# Fitting a Minibinder to a Nucleotidyl Transferase Domain

How can a small helical protein cover greasy side chains when charged ones lie all around them? That is the problem posed by this site on a polymerase nucleotidyl transferase domain-containing protein from Archaeoglobales. Burying nonpolar surface is generally favorable, but taking water away from a charge is costly unless a partner replaces it.

Target sequence: MSFDVFIETAREERKYFENYRHYAKIIKKLAKKMLEDAEVYVFGSVVEGRHTPANDIDILIVSKHVPKRNEDRAKIVGQILKDIDVFAPFEIHLATPELFEIYRKFAKKMEKV

Starting binder, 71 residues: SEEEMRVALFIQALRDISANSPSQRDRELAASFLDQVGRSDSKDDIYYIVNSATLKSPAVKYRHIELVRAQ

All structures and binding effects described here come from computation rather than experiment.

## Tyrosine 62 to phenylalanine

Does this tyrosine on binder helix 4 need its hydroxyl? The swap is predicted to be harmless, but brings no gain and is not kept. Tyrosine rests against the target's Met1, Phe6 and Thr9, while phenylalanine settles against Met1 and Val5.

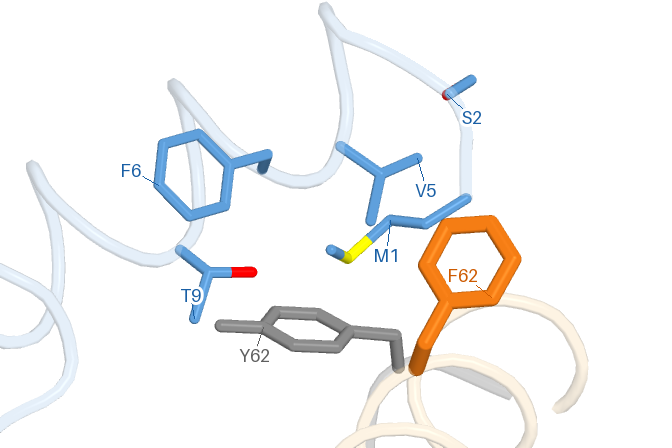
Tyrosine 62 (gray) to phenylalanine (orange), with target Met1, Val5, Phe6 and Thr9 (blue). The close-ups each come from a single predicted structure, whose polar contacts are dashed; the text counts only contacts that most of the models share.

## Leucine 55 to methionine

What happens when a branched side chain on helix 3 becomes unbranched? Predicted affinity decreases, so leucine stays. It nestles among the target's Asp56, Pro89, Phe90 and Glu91. The methionine variant cannot be placed reliably, leaving its contacts unknown.

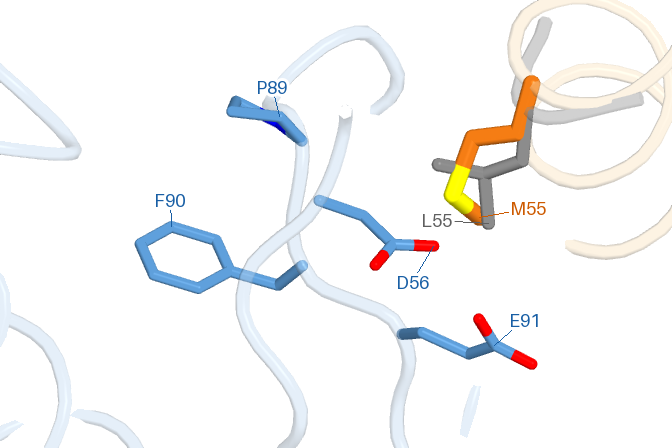
Leucine 55 to methionine, with target Asp56, Pro89, Phe90 and Glu91.

## Arginine 6 to methionine, tyrosine 62 to valine

What if helix 1 gives up a charge and helix 4 a ring? The pair ranks about level with the starting design, which stands. Methionine loses arginine's salt bridge to target Asp85 but still touches Phe87. Valine retains target Met1 and trades Phe6 and Thr9 for Val5. Neither bridge nor ring appears essential.

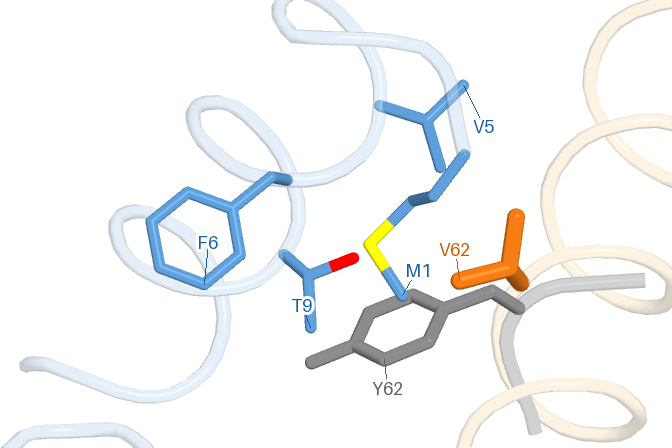
Tyrosine 62 to valine, with target Met1, Val5, Phe6 and Thr9.

## Aspartate 45 to glutamate

What does lengthening an acid on helix 3 do? The modelled interaction gets much stronger, and this becomes the best design so far. The side chain moves from target Lys75 to Glu71, while binder Asn51 loses a hydrogen bond to the backbone of target Phe90. These contacts do not explain the gain, since they bring like charges together.

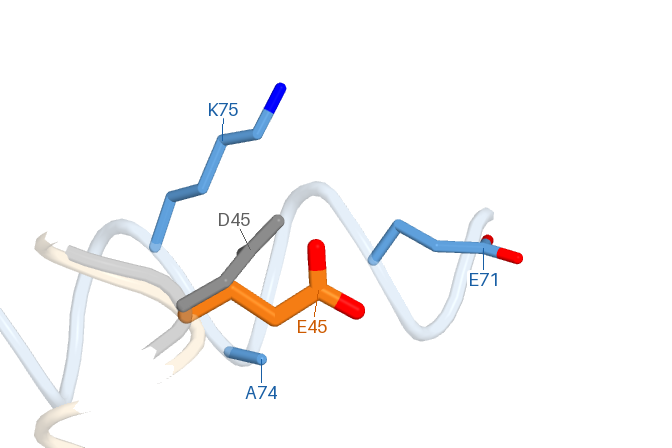
Aspartate 45 to glutamate, with target Glu71, Ala74 and Lys75.

## Asparagine 51 to leucine, tyrosine 62 to tryptophan

How do greasier side chains on helices 3 and 4 fare? The variant ranks far worse and is dropped. Binder Asn51 touches target Leu81 and hydrogen-bonds to the backbone of Val86 and Ala88, bonds that leucine's side chain cannot make. With both swaps made together and no dependable structure, however, neither can be singled out.

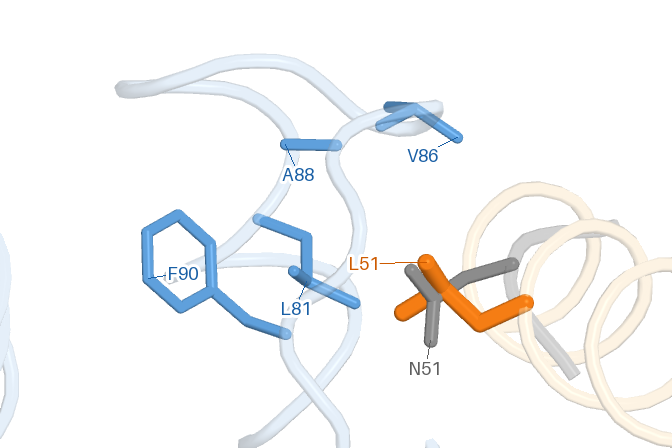
Asparagine 51 to leucine, overlaid on the earlier design's pose, with target Leu81, Val86, Ala88 and Phe90.

## Arginine 6 to tryptophan

Does a large aromatic suit helix 1? Predicted affinity decreases sharply, and arginine stays. Tryptophan lies against target Val86 and Phe87, without the Asp85 salt bridge. Binder Phe10 loses its contact with Phe87, while binder Thr54 and Ile65 gain contact there. Because the methionine variant tolerates losing that bridge, disruptive bulk is the likelier cause.

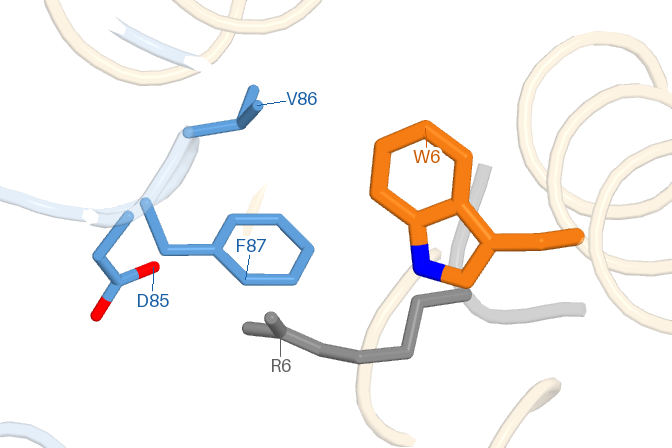
Arginine 6 to tryptophan, with target Asp85, Val86 and Phe87.

## Tyrosine 48 to tryptophan

What about enlarging a ring on helix 3? This swap is predicted to be very harmful and is discarded. Tyrosine lies on the small side chains of target Ala74 and Val77. Tryptophan may be too large to fit there, though its placement is uncertain.

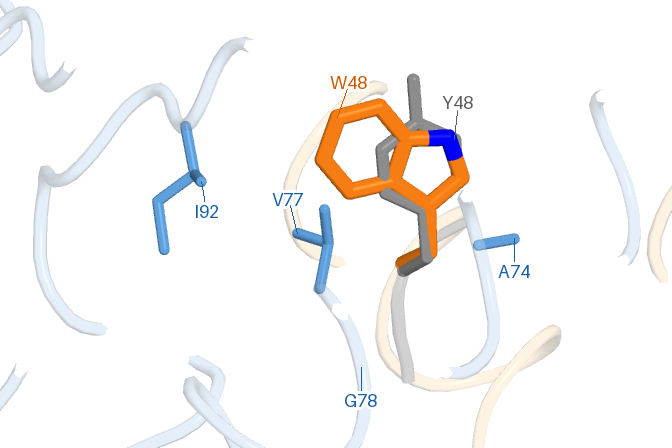
Tyrosine 48 to tryptophan, with target Ala74, Val77, Gly78 and Ile92.

## Lysine 56 to arginine, histidine 64 to leucine

Suppose helix 3 exchanges one base for another while helix 4 loses a polar ring: what follows? The modelled interaction gets much weaker, so neither swap is kept. Neither base holds a consistent target contact, and leucine, like histidine, touches target Phe87. Elsewhere, salt bridges form to target Lys75 and Glu12, but binder Arg6, Phe10 and Asn51 let go of target Asp85, Phe87 and Val86, respectively. Disturbance along that loop may explain the result, but this trial cannot say which swap causes it.

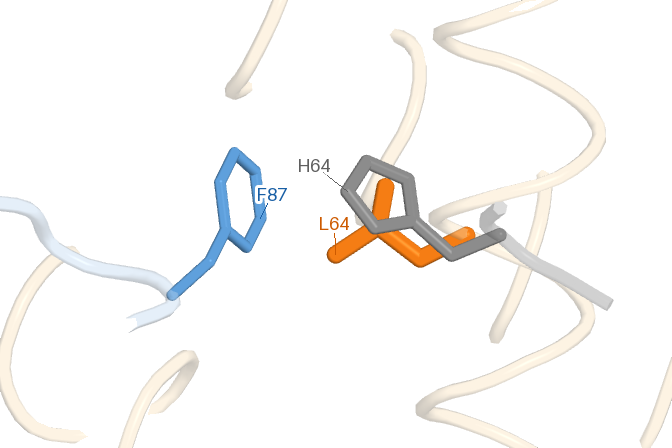
Histidine 64 to leucine, with target Phe87.

## Phenylalanine 10 to alanine, valine 50 to leucine

What comes of shrinking a helix 1 residue while enlarging one on helix 3? Predicted affinity increases, and both swaps carry forward. Both positions still touch target Phe87, now joined by binder Thr54, although leucine gives up valine's contact with target Val86. Together they may cradle the target's ring better; their separate contributions are unknown.

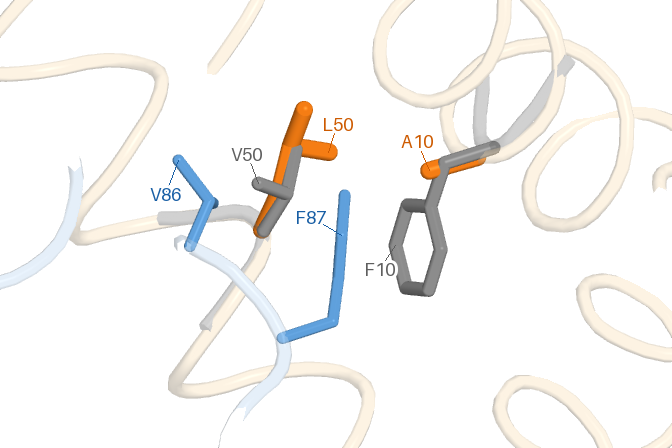
Phenylalanine 10 to alanine and valine 50 to leucine, with target Val86 and Phe87.

## Asparagine 51 to valine

How does a compact nonpolar residue compare with this amide on helix 3? It ranks far worse, so asparagine remains. No trustworthy bound structure emerges, but valine, like leucine, cannot replace the side-chain hydrogen bonds to the backbone of target Val86 and Ala88. This single swap suggests that those bonds matter.

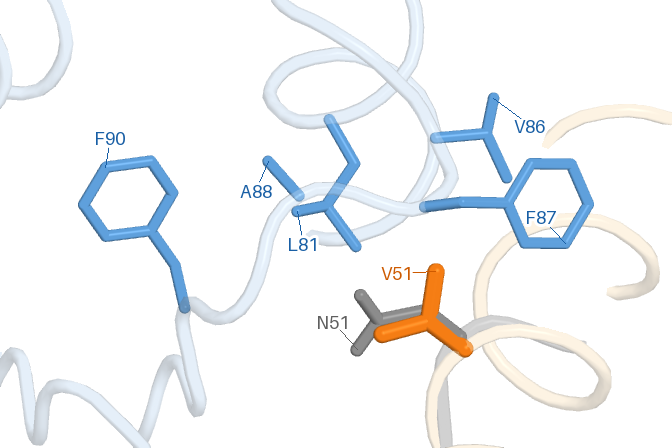
Asparagine 51 to valine, overlaid on the earlier design's pose, with target Leu81, Val86, Ala88 and Phe90.

## Glutamate 3 to leucine

What if an acid early in helix 1 turns nonpolar? The swap is predicted to be helpful and joins the best design so far. Glutamate only grazes target Lys82 and Val86, whereas leucine sits against Val86, plausibly a better chemical match. Binder Asp44 also gains a salt bridge to target Lys82, and binder Asn51 regains its bond to the backbone of target Phe90.

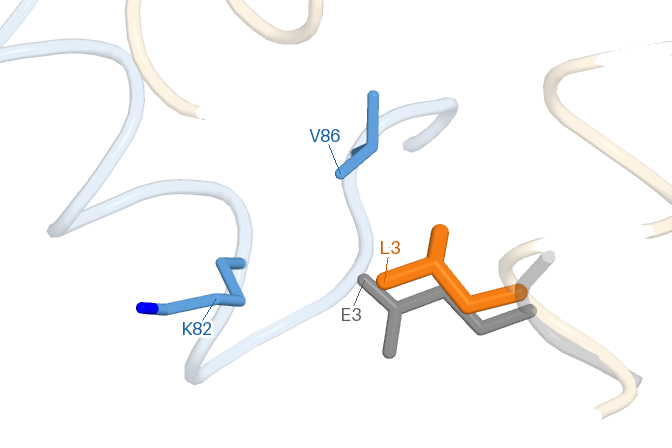
Glutamate 3 to leucine, with target Lys82 and Val86.

## Tyrosine 62 to leucine

Can an aliphatic chain stand in for this helix 4 ring? Predicted affinity hardly changes, and tyrosine is retained. Leucine holds on to target Met1 but loses Phe6 and Thr9, suggesting that the lost contacts contribute little.

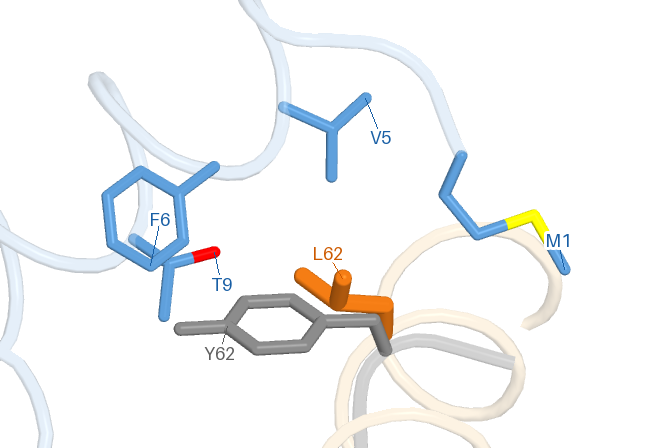
Tyrosine 62 to leucine, with target Met1, Val5, Phe6 and Thr9.

## Tyrosine 48 to asparagine

How does a small amide do at this helix 3 position? The modelled interaction gets far weaker, and the swap is rejected. Asparagine still reaches target Ala74 and Val77, but probably covers these nonpolar residues less well than a broad ring. Having the same neighbors does not guarantee the same fit.

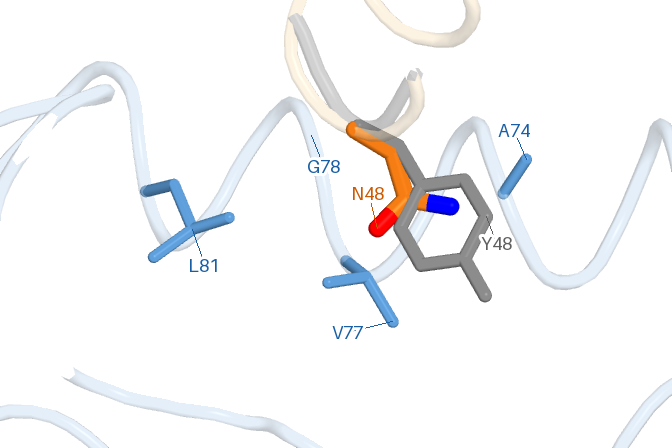
Tyrosine 48 to asparagine, with target Ala74, Val77, Gly78 and Leu81.

## Tyrosine 48 to glutamine, tyrosine 62 to valine

And a longer amide, paired with valine on helix 4? The combination ranks far worse and is set aside. Glutamine still touches target Ala74 and Val77, valine has no lasting target contact, and binder Asp44 loses its bridge to target Lys82. Earlier trials make position 48 the likelier cause, though glutamine is not tested alone.

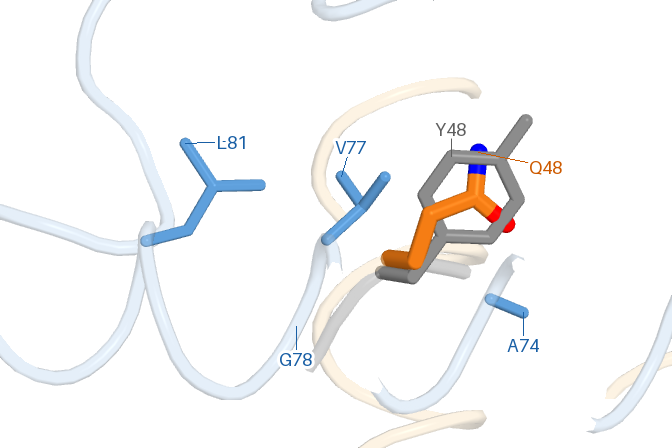
Tyrosine 48 to glutamine, with target Ala74, Val77, Gly78 and Leu81.

## Leucine 55 to valine, tyrosine 62 to phenylalanine

What does trimming side chains on helices 3 and 4 do? The pair is predicted to be harmful and is not adopted. Valine keeps target Asp56 and Glu91 but loses Pro89 and Phe90, while phenylalanine preserves tyrosine's contacts. Since phenylalanine alone makes little difference in the starting design, valine's shorter reach is the probable cause.

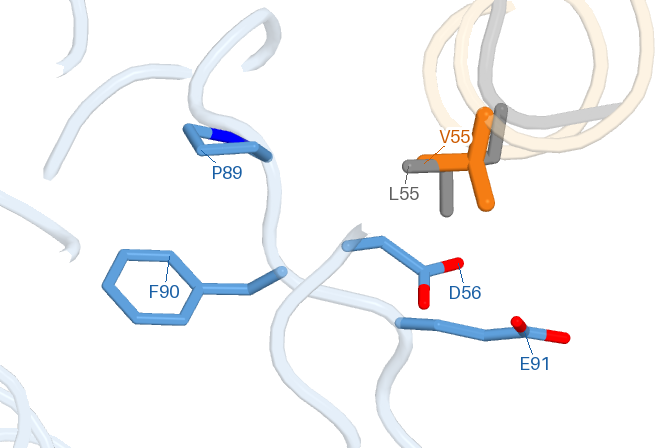
Leucine 55 to valine, with target Asp56, Pro89, Phe90 and Glu91.

## Aspartate 44 to tyrosine

What happens when an aromatic replaces this acid on helix 3? The variant ranks about the same, so aspartate stays. Tyrosine keeps target Lys75 and Gln79, adds Gly78 and forfeits the Lys82 salt bridge. The extra packing may offset the lost charge pair.

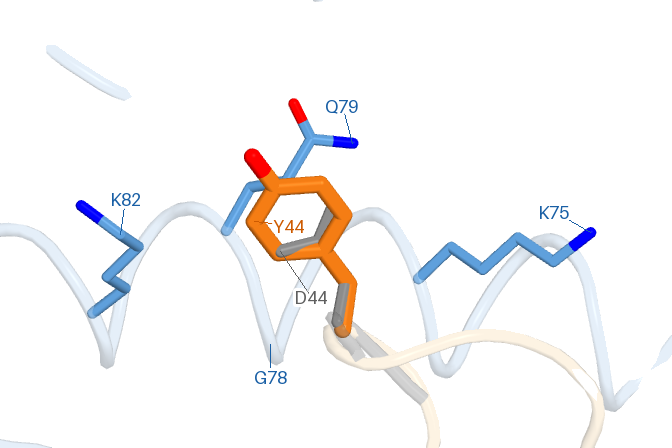
Aspartate 44 to tyrosine, with target Lys75, Gly78, Gln79 and Lys82.

## What the target wants from a binder

The best design overall combines glutamate 3 to leucine, phenylalanine 10 to alanine, aspartate 45 to glutamate and valine 50 to leucine. It ranks far better than the start, and its interface is predicted with confidence.

Its sequence: SELEMRVALAIQALRDISANSPSQRDRELAASFLDQVGRSDSKDEIYYILNSATLKSPAVKYRHIELVRAQ

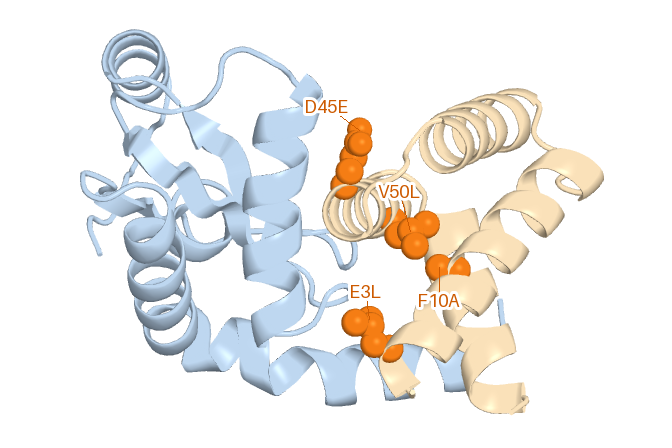
The final complex, with the target pale blue, the binder pale orange and side chains that differ from the start as orange spheres.

The predictions favor an interface built on binder helix 3: tyrosine at 48 against target Ala74 and Val77, asparagine at 51 bonding to the target's backbone, and leucine at 55 reaching target Pro89 and Phe90. They also prefer glutamate to aspartate at 45, for unclear reasons. Around the target's Val86 and Phe87, they favor moderately sized nonpolar packing, supplied by binder Leu3 and the pairing of Ala10 with Leu50. Binder positions 44 and 62 appear more forgiving.

They argue against tryptophan at 6 or 48, an amide at 48, a nonpolar residue at 51, methionine or valine at 55, and arginine at 56 combined with leucine at 64.